The starting design is a 65-residue, three-helix minibinder against a TetR family transcriptional regulator from Mycobacteriales.

Target sequence: MSKSGILTVFGNREAIQLAAVAEARQVYIDVVIRPALSCPPGAARLDALLDSWLAYLRAEVFPGGCFVSATSVEFGHRTGPVADAVRNLKKEWLDLLENEFSVAGSPDPAEDAFRVDAYLCAGNTRRELFGTDAGLERARTLAGRVVENYRT

Starting design: MSEEDRERLIELVRQILGDDPESSVWVAALIHFVLRVADESDPEEVEEIIEVLEELAEEYRRERR

The predicted pose of the binder on its target:
Amino acid sequence: MSKSGILTVFGNREAIQLAAVAEARQVYIDVVIRPALSCPPGAARLDALLDSWLAYLRAEVFPGGCFVSATSVEFGHRTGPVADAVRNLKKEWLDLLENEFSVAGSPDPAEDAFRVDAYLCAGNTRRELFGTDAGLERARTLAGRVVENYRT
Amino acid sequence: MSEEDRERLIELVRQILGDDPESSVWVAALIHFVLRVADESDPEEVEEIIEVLEELAEEYRRERR
């Protein structure tokens, strides 16, 4: 990144916020998604995604928990480029889960993706409120049971 | 980069984005961004990044934010 590139990013609050979203997206891809892509599509990849997600939250890459979960609360009712970027992050994640459930043979991939995402969000919230990993572990277990339906 | 430069970069991002919240995912993501850029830079480029951020932090401090 050149000096000019830094000046562009820090030129105004919207640019700063968009850069933060882009960085959080890239971190999520590198830490959560990319490690799971070595697994076969479907149930195996879903299990790998859950394991990567758990590791990501345990490592506390971002103080305050999952970037998407936190920013969704703050920006969920807003309009504009930053709100759109936040919505797109969540949509990408949900689409990824839904596609893997479809490959896994789910009769309702959208519902299975919603259920898994709901458990992960609840786990993140409990960890942020109560300061222990127990909520993350419960989330992994419950989400894993959804995936288990398609391994047998 | 040196540990001193790393700590300085973190402090400058916090000054630009304000104190609250220090645990904010926005501040954390931007710190991550700046540190990644600095790690990919040679020492002279890191000094230029610090200079730019110092000027921006001074500007934002004067804007009542």
């Amino acid at each position: 990144m050149s000096k000019s590139g830094i000046l562009t990013v820090f030129g105004n609050r919207e640019a700063i916020q968009l850069a933060a979203v882009a960085e959080a997206r890239q971190v999520y891809i590198d830490v959560v998604i990319r490690p799971a892509l070595s697994c076969p599509p479907g149930a195996a990849r879903l299990d790998a995604l859950l394991d990567s997600w758990l590791a990501y939250l345990r490592a506390e890459v971002f103080p305050g928990g999952c970037f998407v979960s936190a920013t969704s609360v703050e920006f969920g009712h807003r309009t504009g480029p930053v709100a759109d970027a936040v919505r797109n992050l969540k949509k990408e994640w949900l689409d990824l889960l839904e596609n893997e459930f479809s490959v896994a043979g789910s009769p309702d991939p959208a519902e299975d993706a919603f259920r898994v995402d709901a458990y992960l969000c609840a786990g993140n919230t409990r960890r942020e409120l109560f300061g222990t990993d127990a909520g993350l572990e419960r989330a992994r277990t419950l989400a894993g049971r959804v995936v288990e339906n398609y391994r047998t | 980069m040196s540990e001193e430069d790393r700590e300085r970069l973190i402090e400058l991002v916090r000054q630009i984005l304000g104190d609250d919240p220090e645990s904010s995912v926005w501040v954390a993501a931007l710190i991550h961004f700046v540190l990644r850029v600095a790690d990919e830079s040679d020492p002279e480029e890191v000094e230029e990044i610090i200079e730019v951020l110092e000027e921006l932090a001074e500007e934002y401090r004067r804007e009542r934010r």

The binder's second helix makes most of the contacts. Its Trp26 sits among the target's Gln17, Ala20, Val21, Phe67, Thr71, Phe75 and Val82 and hydrogen bonds to Glu74, while its His32, Phe33 and Arg36 gather around the target's Glu23. The binder's third helix lies along the target's Lys3, Ile6, Leu7 and Phe10, and all three binder helices reach that phenylalanine. The structures and binding effects here may be plausible, but all are computed, not measured.

## Mutant 1

With isoleucine in place of Ala29, histidine in place of Arg36 and leucine in place of Ile49, interaction with the target is predicted to be disfavoured relative to the starting design. Position 36 loses its salt bridge to the target's Glu23. Ile29 reaches more target residues than alanine, but its neighbours Leu30 and His32 lose contacts, which suggests crowding. Leu49 still meets the target's Ile6. The three effects can't be separated.

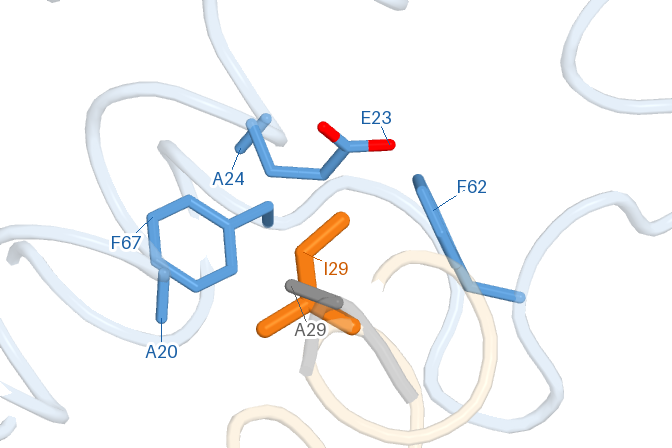
Isoleucine (orange) in place of Ala29 (gray), with the target's Ala20, Glu23, Ala24, Phe62 and Phe67 in blue. These views use one predicted model apiece and draw its polar contacts as dashes; the text follows the consensus of the predictions, so the two can differ.

## Mutant 2

Compare phenylalanine in place of Leu17 plus serine in place of Ala28 with the running best, and predicted binding comes out equivalent. Phe17 adds a contact with the target's Arg13, and Ser28 stays against its Phe62. The target's Phe10 gains the binder's Phe33 as a partner but loses Ile16 and Leu30, so this looks like an even trade.

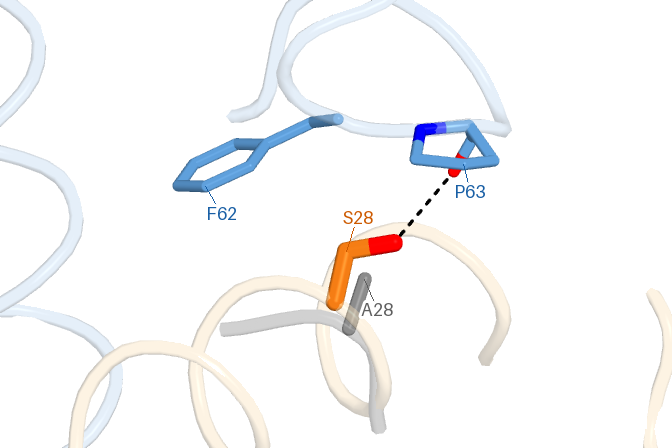
Serine in place of Ala28, near the target's Phe62 and Pro63.

## Mutant 3

As a result of glutamine in place of Leu56 and lysine in place of Glu59, predicted affinity increases. Glu59 had no stable partner, whereas Lys59 hydrogen bonds to the backbone of the target's Gly11, and the binder's Tyr60 adds a backbone bond at Asn12. Gln56 keeps leucine's contact with the target's Phe10. Exposed backbone at a helix end suits hydrogen bond donors, which may explain the gain. Both changes enter the running best.

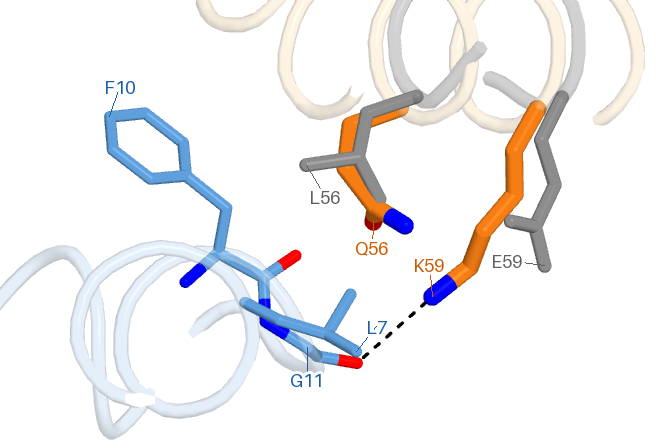
Glutamine in place of Leu56 and lysine in place of Glu59, by the target's Leu7, Phe10 and Gly11.

## Mutant 4

Valine in place of Ser24, tyrosine in place of Ser41 and aspartate in place of Glu48 presumably make the binder inferior to the running best in predicted binding. Tyr41 gains a backbone hydrogen bond to the target's Met1, and Asp48 a salt bridge to its Lys3, but Val24 cannot keep serine's bond to the backbone of the target's Pro63. Possibly contacts near a mobile chain end are worth too little to compensate.

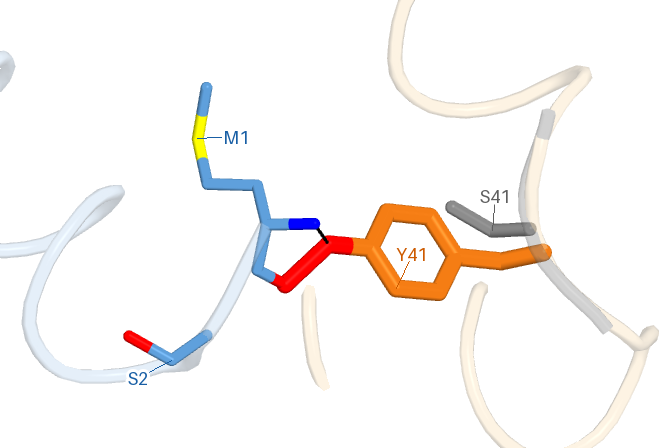
Tyrosine in place of Ser41, beside the target's Met1 and Ser2.

## Mutant 5

Serine in place of Ala28, this time alone, leaves predicted binding flat against the running best. Serine keeps the contact with the target's Phe62 and adds a hydrogen bond to the backbone of its Pro63. That bond may only repay the cost of taking the hydroxyl out of water. Ala28 stays.

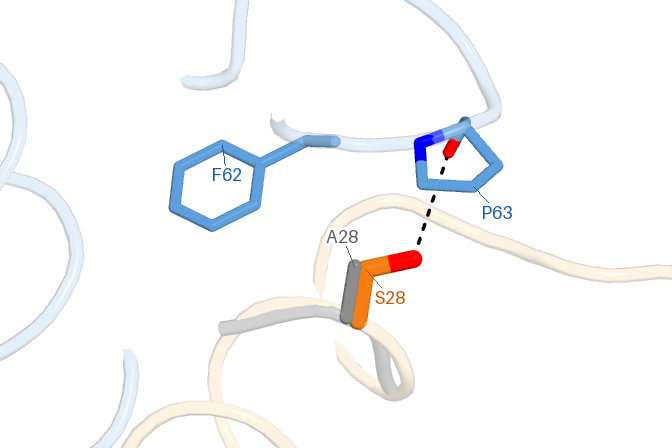
Serine in place of Ala28, with the target's Phe62 and Pro63.

## Mutant 6

Under glutamine in place of Arg36, phenylalanine in place of Glu48 and valine in place of Ile49, the modelled interaction is disfavoured. Phe48 spreads across the target's Lys3, Ile6 and Leu7, and Val49 still touches Ile6. Neutral Gln36, however, only grazes the target's Glu23. The missing salt bridge is a likely contributor, though the binder's Ile16 and Leu30 also slip off the target's Phe10.

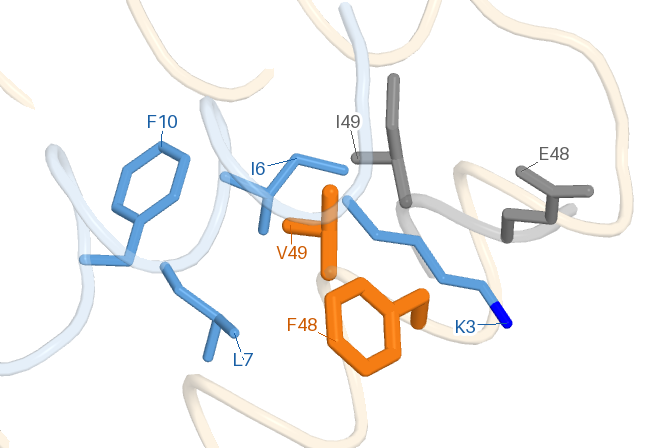
Phenylalanine in place of Glu48 and valine in place of Ile49, near the target's Lys3, Ile6, Leu7 and Phe10.

## Mutant 7

Set against the running best, histidine in place of Phe33 with phenylalanine in place of Tyr60 is predicted to bind far worse. His33 gains a hydrogen bond to the target's Glu23 but gives up hydrophobic contact with its Ile6 and Val9. Without a hydroxyl, Phe60 loses the backbone bonds to the target's Phe10 and Asn12, and the binder's Lys59 lets go of Gly11 too. Either change could account for much of the drop.

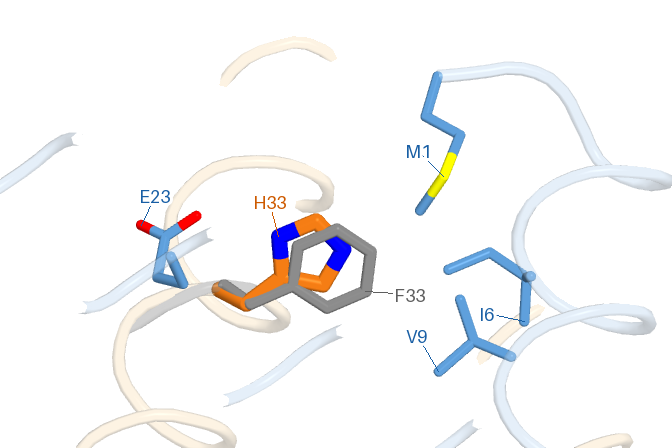
Histidine in place of Phe33, among the target's Met1, Ile6, Val9 and Glu23.

## Mutant 8

With threonine in place of Arg36 and nothing else, computed affinity decreases. Threonine is short and uncharged, so the salt bridge to the target's Glu23 shrinks to a faint touch, and the binder's Val37 also loses the target's Ile6. This isolates position 36 and agrees with the histidine and glutamine mutants: a long, positive side chain seems to suit it.

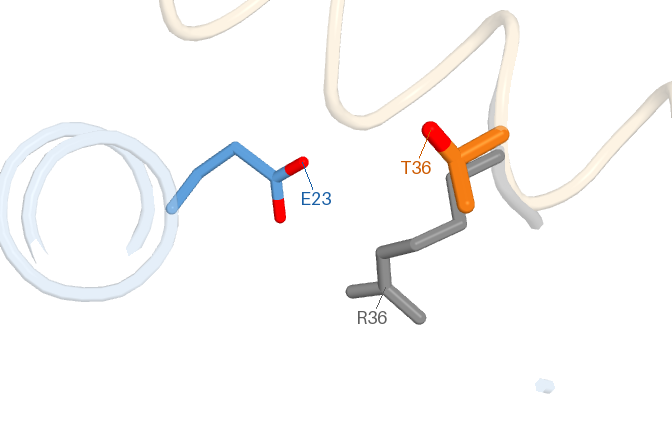
Threonine in place of Arg36, opposite the target's Glu23.

## Mutant 9

Leucine in place of Glu22 and glutamine in place of Leu30 should, by prediction, leave the binder inferior to the running best. Leu22 hardly reaches the target. Gln30 trades the target's Phe10 and Ile16 for its Ala20, bringing a polar amide into a hydrophobic patch. The binder's Trp26 also loses the target's Ala20 and its hydrogen bond to Glu74, so the damage may spread beyond the changed sites.

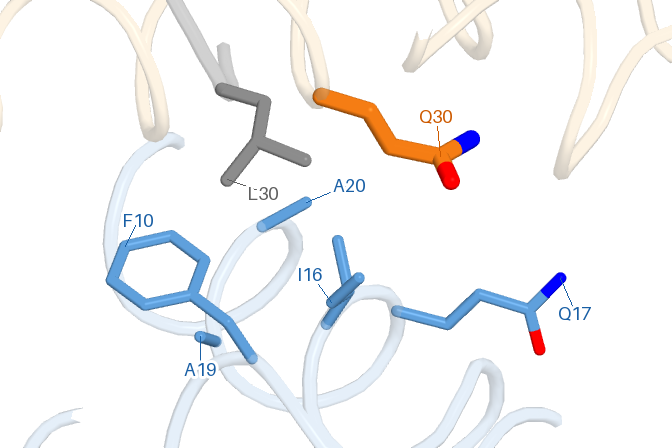
Glutamine in place of Leu30, with the target's Phe10, Ile16, Gln17, Ala19 and Ala20.

## Mutant 10

Tyrosine in place of Leu17 with phenylalanine in place of Leu30 sends predicted binding down. Tyr17 rests on the target's Ile16, and Phe30 adds the target's Val9 and Ala19 to leucine's contacts. Meanwhile the binder's Ile16, Phe33 and Lys59 lose the target's Phe10, Val9 and Gly11, respectively. A ring at position 30 may take up room its neighbours need.

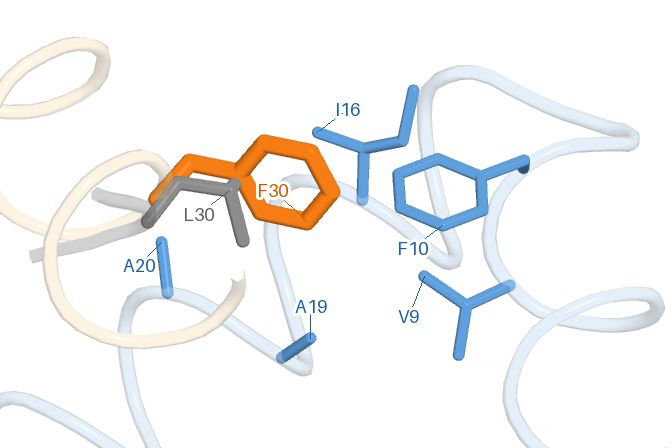
Phenylalanine in place of Leu30, among the target's Val9, Phe10, Ile16, Ala19 and Ala20.

## Mutant 11

With tyrosine in place of Trp26 and glutamine in place of Arg64, interaction is expected to be disfavoured. Gln64 removes a positive charge from beside the target's Arg13, which ought to be harmless or helpful. Tyr26 is the likelier problem: its smaller ring no longer reaches the target's Val21 and Val82, and the hydrogen bond to Glu74 is gone.

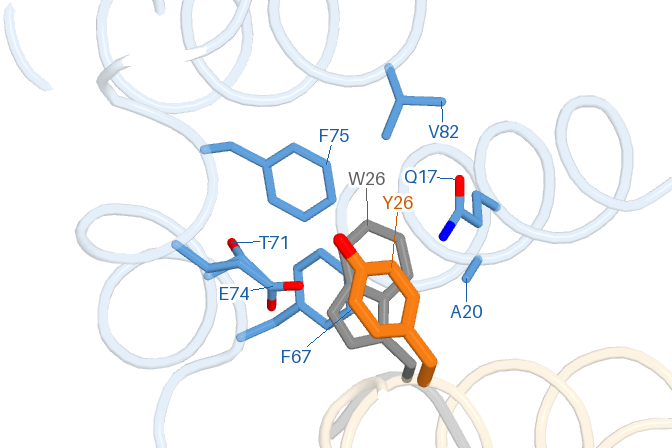
Tyrosine in place of Trp26, with the target's Gln17, Ala20, Phe67, Thr71, Glu74, Phe75 and Val82.

## Mutant 12

Proline in place of Ile49 comes out far worse than the running best in predicted binding. Isoleucine lies against the target's Ile6, but the mutant can't be placed reliably, so its contacts are unknown. Proline lacks the backbone NH that a helix relies on, and it probably disrupts the binder's third helix.

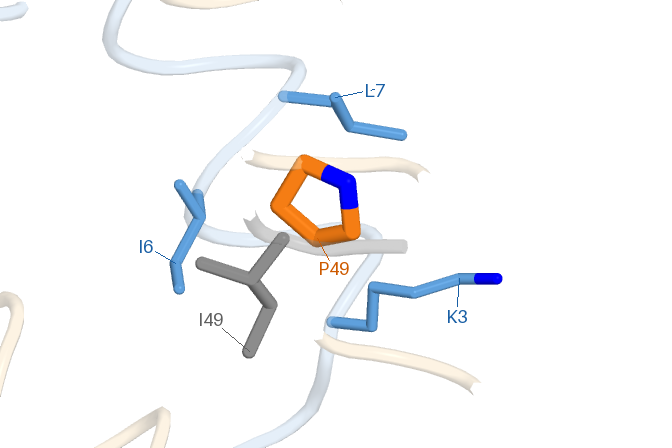
Proline in place of Ile49, near the target's Lys3, Ile6 and Leu7.

## Mutant 13

With lysine in place of Glu48, predicted affinity holds. Both side chains lie against the target's Lys3, and reversing the charge makes no clear difference. Charge pairing apparently counts for little here, which fits the failure of the Asp48 salt bridge to rescue mutant 4. Glu48 stays.

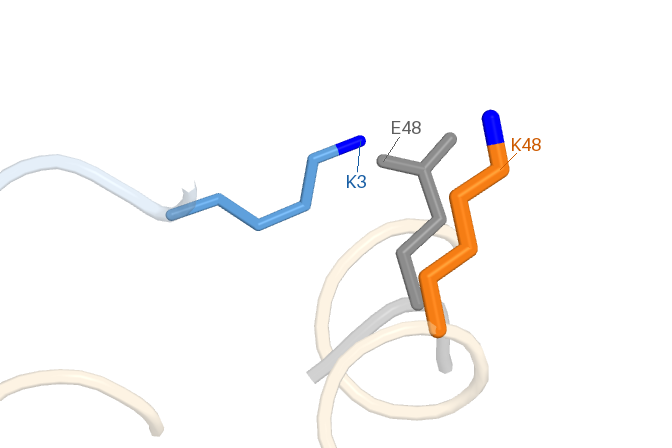
Lysine in place of Glu48, beside the target's Lys3.

## Mutant 14

Leucine in place of Asp20, glutamine in place of Ala28 and glycine in place of Ala29 together make a binder predicted to be superior to the running best. Leu20 only brushes the target's Arg13, but the binder's Leu17 now rests against that arginine and Asp19 forms a salt bridge with it. Gln28 shifts from the target's Phe62 to Pro63, and Gly29 keeps only faint contacts. Less bulk at position 29 may let the helix settle differently, though no single change can be credited. All three carry forward.

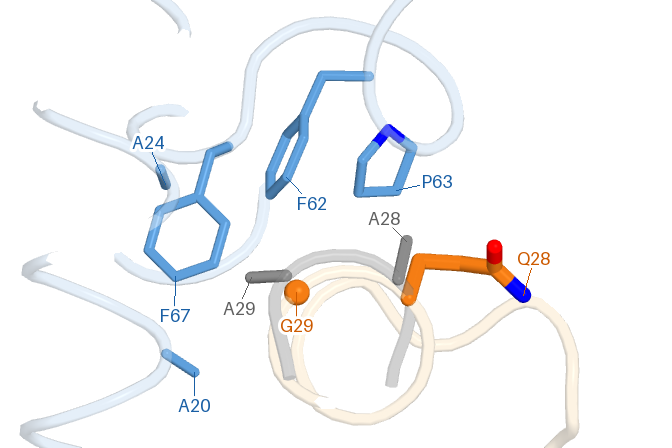
Glycine in place of Ala29 and glutamine in place of Ala28, by the target's Ala20, Ala24, Phe62, Pro63 and Phe67.

## Mutant 15

Threonine in place of Val13, proline in place of Ser24 and leucine in place of Trp26 take predicted binding far below the running best. Thr13 and Pro24 make little or no target contact. Leu26 keeps the target's Gln17, Phe67 and Phe75 but loses Ala20, Val21, Thr71, Val82 and the Glu74 hydrogen bond. The binder's Ser23 picks up Glu74, yet an underfilled pocket seems to outweigh that.

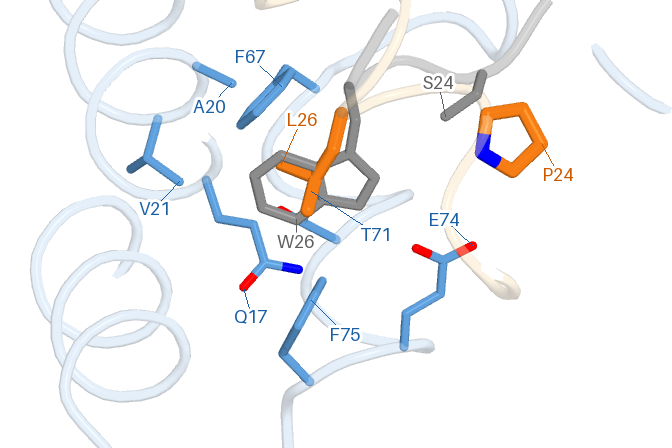
Leucine in place of Trp26 and proline in place of Ser24, with the target's Gln17, Ala20, Val21, Phe67, Thr71, Glu74 and Phe75.

## Mutant 16

Under leucine in place of Pro21, proline in place of Ser24 and leucine in place of Trp26, the modelled interaction is strongly disfavoured. Leu21 gains the target's Gln17, but Leu26 again misses its Val21, Val82 and Glu74, and the binder's Asp19 loses its salt bridge. Losing tryptophan is the natural suspect, although both Leu26 mutants also contain Pro24, which may share the blame.

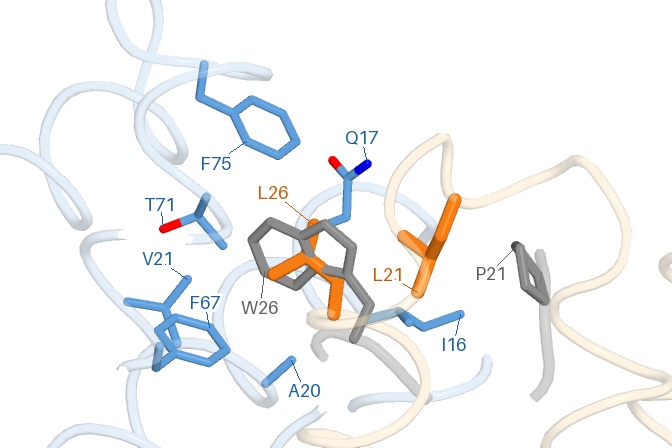
Leucine in place of Trp26 and of Pro21, with the target's Ile16, Gln17, Ala20, Val21, Phe67, Thr71 and Phe75.

## Mutant 17

Alanine in place of Leu30 is predicted to bind far better than the running best. Leucine lay against the target's Phe10 and Ile16, whereas alanine just skims Ile16 and Ala20. The binder's Val13 and Phe33 now reach the target's Phe10, and Phe33 also meets its Ala19. Phe33 made those same gains in mutants 2 and 6 without benefit, so they can't be the whole explanation. Leucine was probably too bulky for a close fit, consistent with the glutamine and phenylalanine mutants. Ala30 joins the running best.

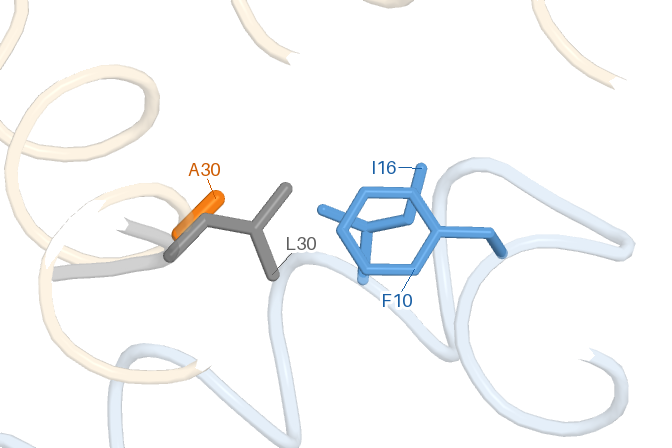
Alanine in place of Leu30, facing the target's Phe10 and Ile16.

## Mutant 18

As a result of valine in place of Ile16, phenylalanine in place of Leu20 and valine in place of Ile49, predicted affinity decreases sharply. The valines still touch the target's Phe10 and Ile6, respectively, and Phe20 leans on its Arg13. Only the contact between the binder's Val13 and the target's Phe10 disappears. Shorter side chains may loosen the packing, but the contacts don't explain so large a drop.

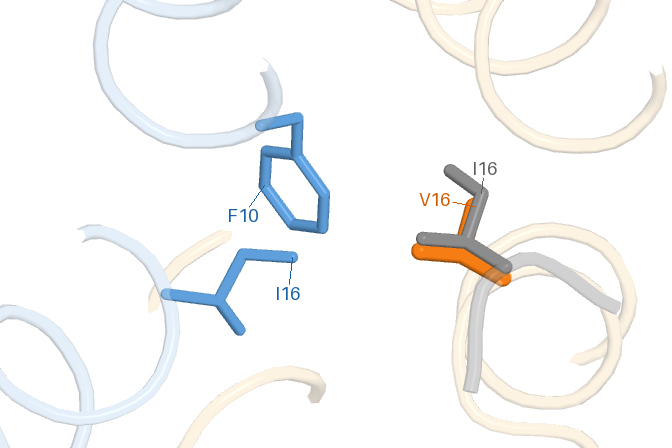
Valine in place of Ile16, near the target's Phe10 and Ile16.

## The overall best design

Mutant 17 is the best overall, with a confidently modelled interface and far better predicted binding than the start. It carries Leu20, Gln28, Gly29, Ala30, Gln56 and Lys59.

Final design: MSEEDRERLIELVRQILGDLPESSVWVQGAIHFVLRVADESDPEEVEEIIEVLEEQAEKYRRERR

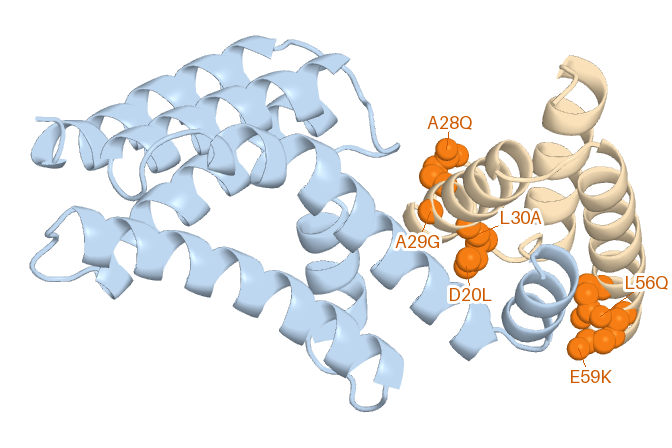
The final complex, with the target in pale blue, the binder in pale orange and the side chains that differ from the start as orange spheres.

## What this target wants

The predictions favour tryptophan at binder position 26, filling the pocket around the target's Phe67 and Phe75 and bonding to Glu74, and arginine at 36, paired with the target's Glu23. Between them they favour small side chains, most clearly alanine at 30 and more tentatively glycine at 29.

The favoured design surrounds the target's Phe10 with hydrophobic side chains at binder positions 13, 16, 33, 34 and 53, and covers its Ile6 with Ile49. It also offers hydrogen bond donors, Lys59 and Tyr60, to the target's backbone from Phe10 to Asn12, and Asp19 to its Arg13. Much of that evidence comes from combined changes. Binder positions 28 and 48 look more tolerant.

The predictions argue against a smaller residue at 26, bulk at 29 or 30, losing the charge at 36, replacing Phe33 and Tyr60 together, and proline within the third helix. They reward side chains that fit together, and extra contacts from any one residue are no guarantee of that.